# Designing a minibinder against a BON domain-containing protein

The target is a BON domain-containing protein from Armatimonadota.

Target sequence: MASGDSAQTRMVQRELARRYIDTTMVDVRVMHGIVYVRGLLKHLRTHPEVDLEREADIIRKILRQKPGIREIIWEVGQPH

Starting binder sequence: SRRREDEEIASRTLSEVREILQEYVADPELAESIYAGLYRIVVEGLNRGEEARAIADALFDFVDSIEGKDSYAEKVHKAIGKVMVELEELQ

All structures and binding effects described here are computational predictions, not experimental measurements.

## Helices 3 and 4 along the target's basic helix

The first design combines D61H and E88R, and is predicted to impair binding. D61, on binder helix 3, forms a salt bridge with target R14; histidine holds no stable contact, and binder D57 also lets go of R14. On helix 4, R88 lies against target Y20 and L44, giving up the glutamate's hydrogen bond to T46. Removing acids and adding a base probably suits this arginine-rich surface poorly. The starting design remains the baseline.

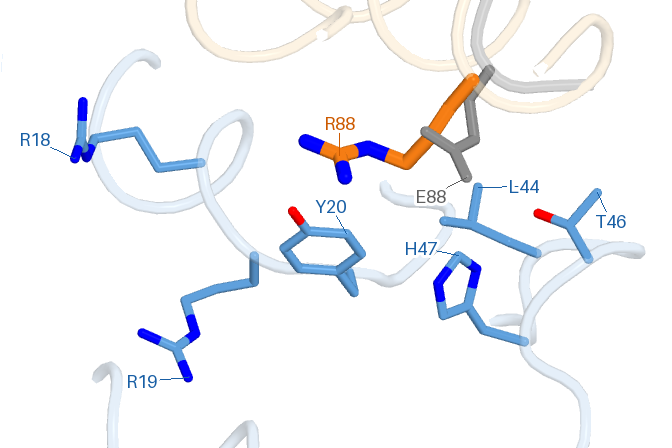
E88R near target Y20, L44 and T46, with the old side chain in gray, the new one in orange and target residues in blue. In every panel, a dashed line is a polar contact in that particular model; only those that persist from model to model count as bonds in the text.

With H77F and G81L, both on helix 4, predicted affinity is much higher. F77 retains the histidine's packing against target R10 and Q13 and extends it to R14. L81 rests on target A17, which glycine only grazes. Binder A73 and E74 lose some packing, but the likely gain is a better-filled nonpolar core, since the stems of arginine and glutamine offer a good surface for an aromatic ring. Both mutations enter the baseline.

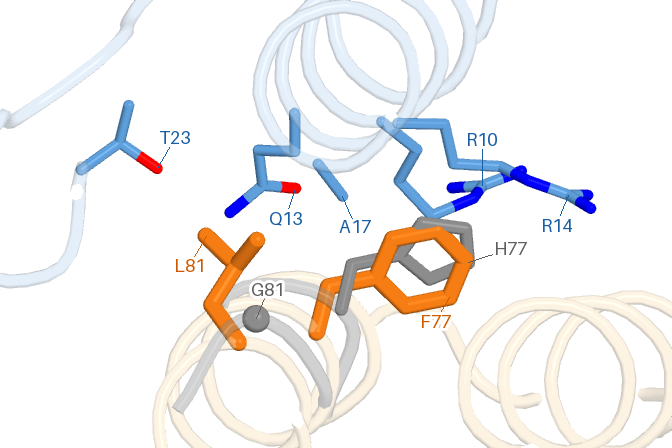
H77F and G81L beside target R10, Q13, R14 and A17.

Pairing K82Q with E88Q is predicted to be strongly deleterious. Q82 sits against target T24 just as the lysine does, while Q88 loses the hydrogen bond to T46 and only skims that loop. Between them, binder V85 comes away from target D22 and T24. This loosening may matter, though the contacts do not fully explain so large an effect. Neither mutation is kept.

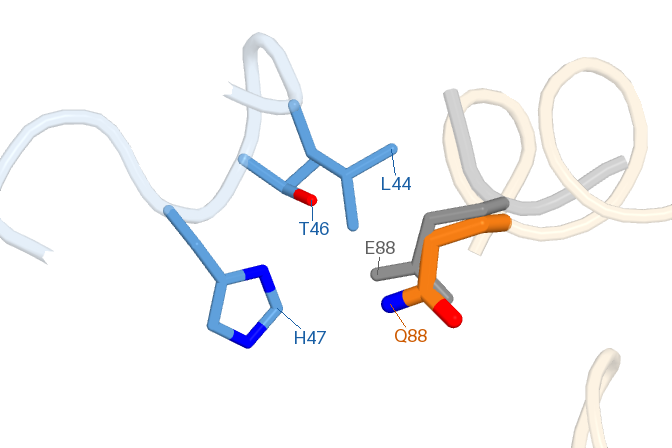
E88Q next to target L44, T46 and H47.

The design carrying F60D and M84R is predicted to impair binding severely, and is discarded. In the baseline, F60 on helix 3 covers target R14 and A17, and M84 on helix 4 also meets A17. The variant cannot be placed reliably on the target, so its contacts are unknown. Plausibly, charged groups are costly to bury against an alanine, which offers them no polar partner.

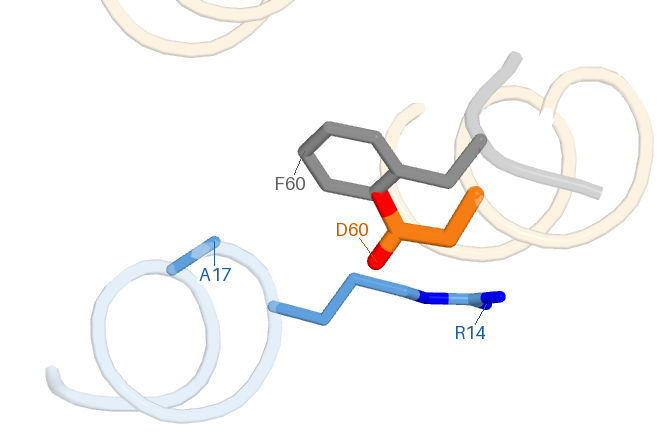
F60D near target R14 and A17, with the variant laid onto the baseline's pose.

## The two ends of helix 4

Predicted affinity is much lower with E74G and V85S, and the baseline stands. Early in helix 4, E74 hydrogen-bonds to target S6, lies against T9 and bonds through its backbone to Q13. Further along, V85 nestles among target D22, T24 and L44. No trustworthy pose emerges for the variant. Shrinking both side chains presumably removes support at both ends, and glycine may also destabilize the helix.

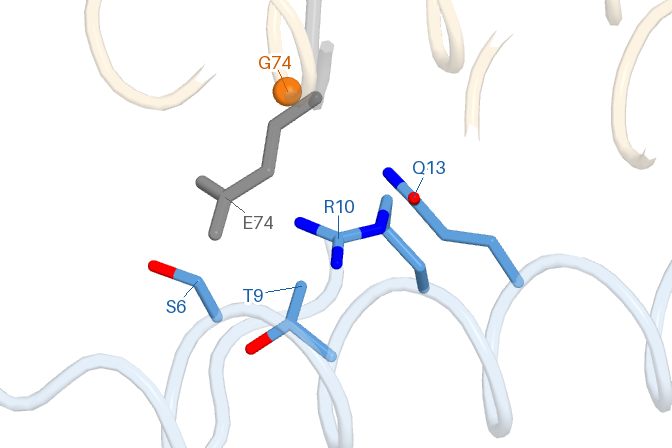
E74G with target S6, T9, R10 and Q13.

F77L together with E89Y is predicted to be highly deleterious. L77 still touches target R10 and Q13 but no longer reaches R14. Near the binder's C-terminus, Y89 spreads over target L44, R45 and T46 and keeps a hydrogen bond to the R45 backbone, but cannot replace the glutamate's salt bridge to R45. Binder E74 and V85 lose contacts too. The extra tyrosine packing apparently does not repay these losses, and the pair is dropped.

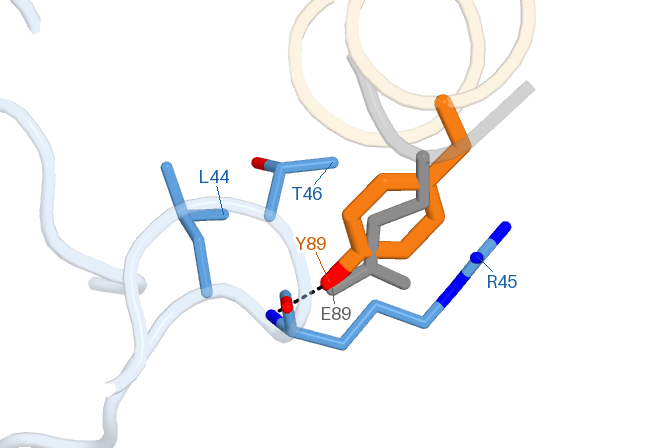
E89Y beside target L44, R45 and T46.

## The charged face and its neighbors

The next design, D57K with D64E, is predicted to impair binding greatly and is not retained. Both aspartates lie on helix 3, where D57 pairs with target R14 and D64 with R10 and R14. The variant has no reliable placement. Charge reversal at 57 is the likelier culprit, since it points a lysine toward arginines, whereas D64E preserves the charge.

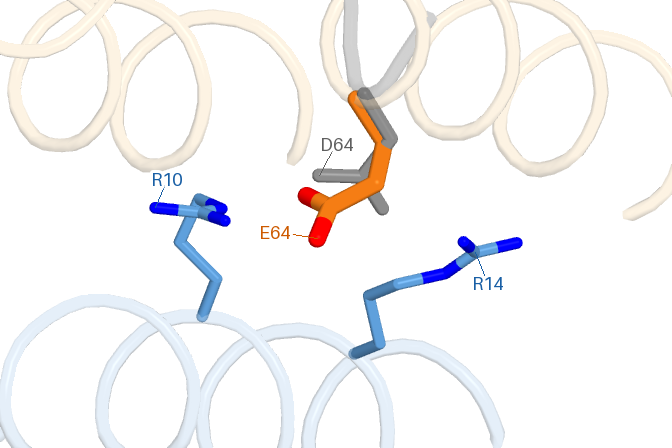
D64E near target R10 and R14, with the variant superimposed on the baseline's pose.

For E51T and E88K, predicted affinity is far lower. Binder loop residue E51 only brushes target Y20, and threonine makes no lasting contact. K88 trades the T46 hydrogen bond for bonds to the target backbone at A17 and R19, and lies against Y20 and L44. Meanwhile, binder R53 leaves Y20 and the R19 backbone and ends up near the positive charges of R18 and R19, and binder D57 loses its bridge to R14. The lysine's new bonds seem to come at the expense of helix 3, and the baseline is unchanged.

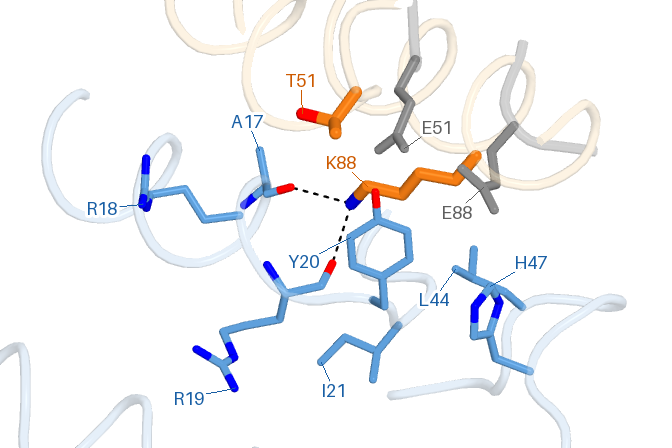
E88K and E51T around target A17, R19, Y20 and L44.

Combining E74V with V85S is predicted to be very deleterious. Valine cannot reproduce the glutamate's side-chain hydrogen bond to target S6 and keeps only a glancing contact with Q13. S85 is too small to fill the space among target D22, T24 and L44. This design is also set aside; because it shares V85S with the earlier E74G design, the cost at 74 cannot be separated from that at 85.

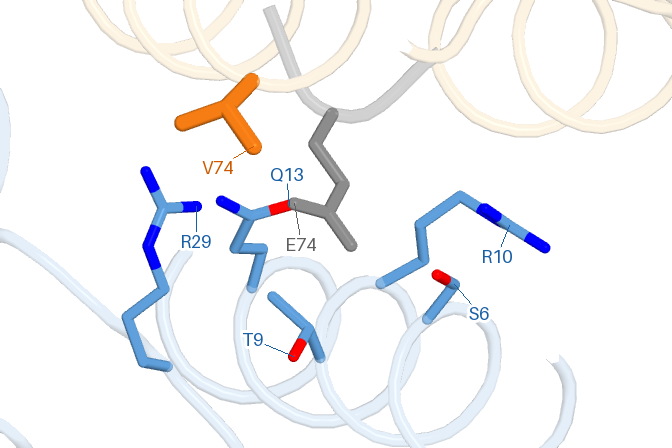
E74V with target S6, T9, R10 and Q13.

I9L with D57E is predicted to improve binding. Position 9, on binder helix 1, has no stable target contact with either side chain. At 57, the aspartate bridges to target R14, while glutamate engages both R14 and R18. An acid with longer reach is the natural explanation, although an indirect contribution from L9 cannot be excluded. Both mutations are carried forward.

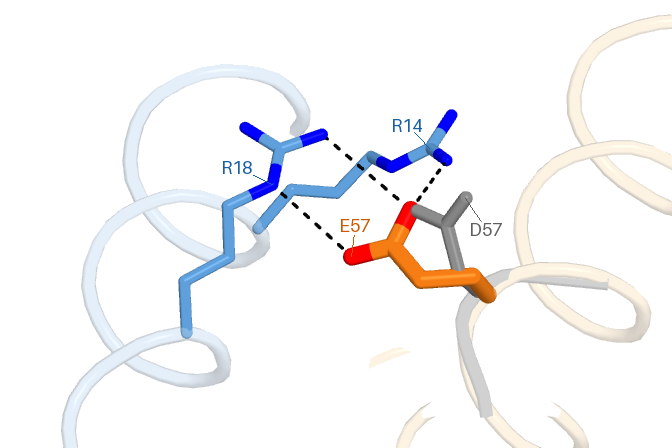
D57E alongside target R14 and R18.

Introducing F60E and K69Q is predicted to impair binding sharply. The mutations remove the ring that covers target R14 and A17 and a binder loop lysine that sits near the like charge of target R10. No dependable pose is obtained. As with F60D, an acid seems a poor substitute for nonpolar packing here, even with arginines nearby, though neither design changes F60 alone. The baseline holds.

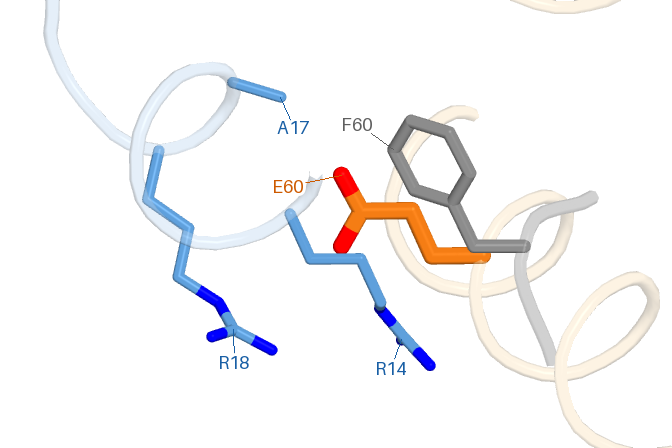
F60E near target R14, A17 and R18, with the variant laid onto the baseline's pose.

The combination of D6H and D64E is predicted to be beneficial. Binder position 6, on helix 1, makes no persistent target contact before or after. D64 bridges to target R10 and R14, whereas E64 concentrates on R10, both pairing with it and packing against it. That closer fit may account for the gain, though H6 could contribute indirectly. The result also supports blaming D57K for the earlier D57K/D64E outcome. Both mutations join the baseline.

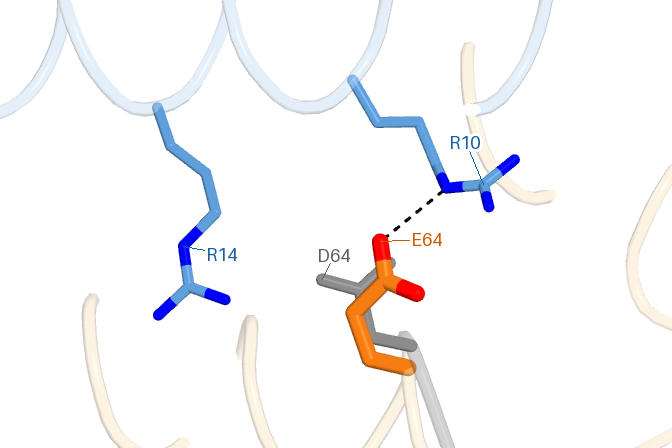
D64E beside target R10 and R14.

## The target's loops and the rim of the interface

With R53W and E89V, predicted affinity drops steeply. R53, on helix 3, hydrogen-bonds to the backbone of target R19 and lies against Y20; tryptophan packs against and bonds to Y20 but gives up R19. V89 still touches target R45, without the glutamate's salt bridge or hydrogen bonds. Binder E51 and E74 pick up contacts, yet these apparently cannot make up for the lost polar anchors. Neither mutation is adopted.

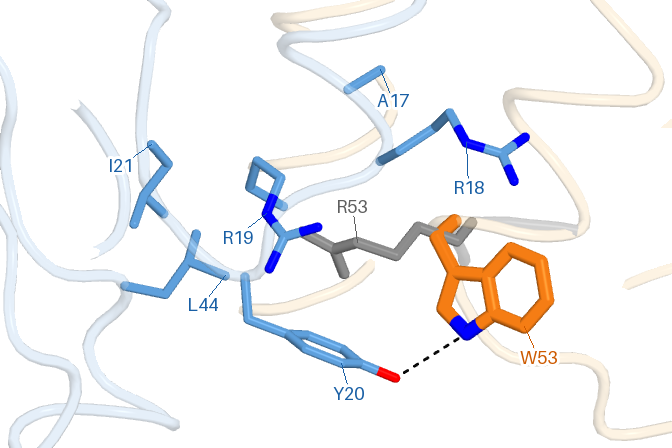
R53W near target R18, R19 and Y20.

L81V plus E88A is predicted to be roughly neutral. L81 by now touches both target A17 and T24, and valine keeps only T24. A88 loses the hydrogen bond to T46 and hardly reaches that residue. Binder E51 gains contact with target Y20, and binder A73 with R10, which may compensate. The T46 bond therefore looks dispensable, at least in this pairing. The baseline keeps L81 and E88.

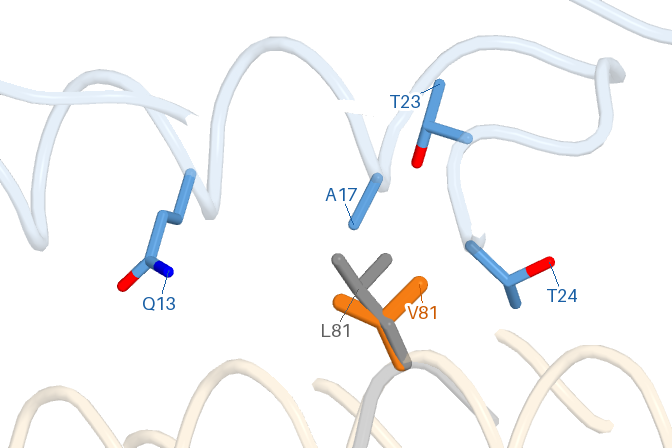
L81V among target Q13, A17, T23 and T24.

A design with F77L and V85T is predicted to be strongly deleterious. L77 retains target R10 but loses Q13 and R14. T85, similar to valine in shape but more polar, retains T24 but loses D22 and L44. The hydrogen bonds from binder E74 to target Q13 and from binder E88 to T46 also vanish. This suggests that helix 4 sits less snugly along its length, and the mutations are left out.

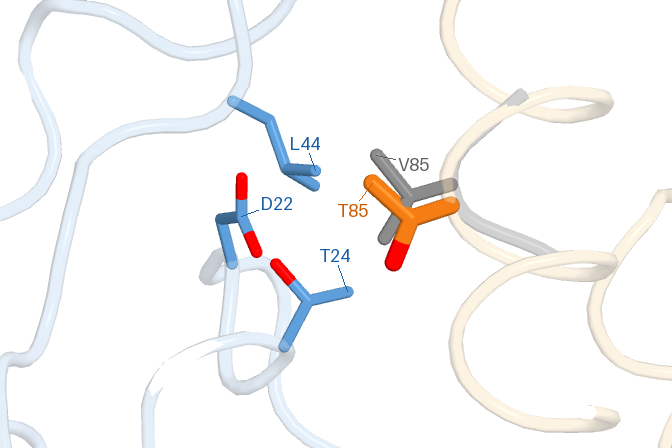
V85T with target D22, T24 and L44.

Predicted affinity is lower for R53S with K69M, so the baseline stays. Serine is too short to reach the backbone of target R19 and scarcely meets Y20, although binder E51 gains a hydrogen bond to that tyrosine. M69 removes the like charge near target R10 but forms no stable contact of its own. Any electrostatic relief seems to be outweighed by the loss of R53.

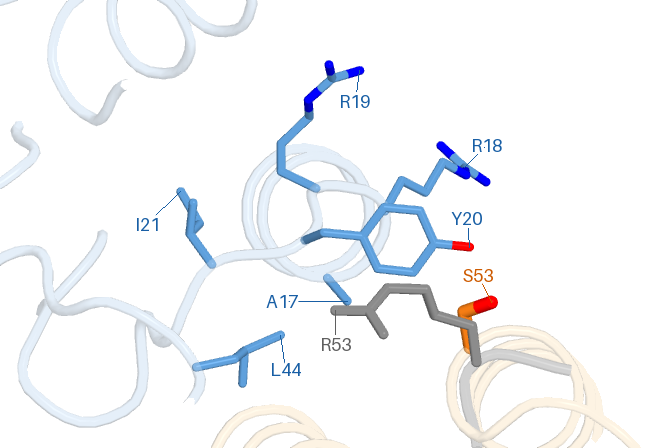
R53S near target R18, R19 and Y20.

L30R and K69F are together predicted to impair binding, and are not kept. Position 30, on binder helix 2, has no steady hold on the target as leucine or arginine. F69 removes the positive charge near target R10 without finding a packing partner. The distant salt bridge between binder E89 and target R45 disappears, but the local contacts offer no clear explanation for the outcome.

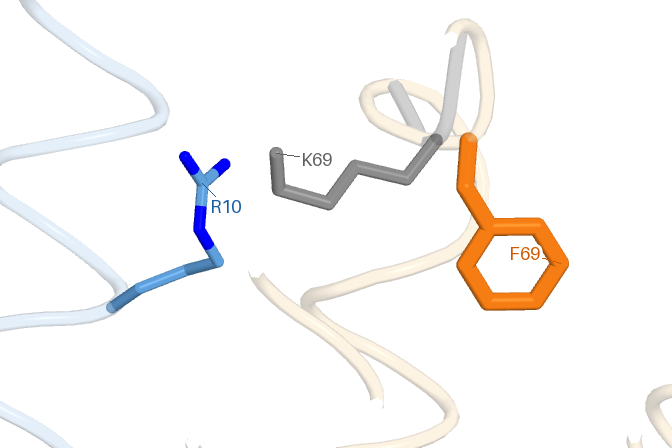
K69F next to target R10.

## What this target wants from a binder

The best design carries D6H, I9L, D57E, D64E, H77F and G81L. Its interface is confidently modelled, and its predicted affinity is much higher than that of the starting design.

Final binder sequence: SRRREHEELASRTLSEVREILQEYVADPELAESIYAGLYRIVVEGLNRGEEARAIAEALFDFVESIEGKDSYAEKVFKAILKVMVELEELQ

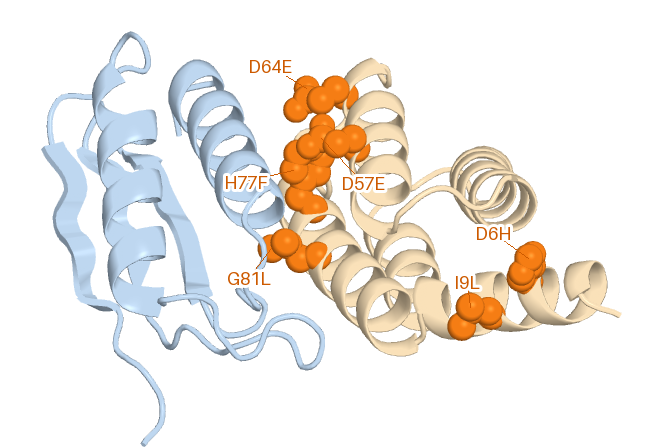
The whole final complex, with the target in pale blue, the binder in pale orange and side chains that differ from the start as orange spheres.

The predictions favor a nonpolar core on binder helices 3 and 4. F60 and F77 cover the target helix around R10, Q13, R14 and A17, L81 and M84 meet A17, and V85 fits among D22, T24 and L44. Because mutations come in pairs, individual preferences are inferences, but an aromatic ring appears best at 60 and 77, and a nonpolar side chain at 81 and 85.

Around that core, the models favor binder acids facing target arginines: E57 toward R14 and R18, D61 toward R14, E64 toward R10 and E89 toward R45. The longer glutamate appears preferable at 57 and 64. Binder R53 secures the target's R19–Y20 loop, while binder E74 and K78 reach target S6 and D27, respectively.

The predictions argue against charge at binder positions 60 and 84, bases at 57 and 88, polar residues at 85, and hydrophobic replacements for E89. Alanine may be tolerated at 88, and no design that replaces K69 is predicted to bind better, despite that lysine's closeness to target R10.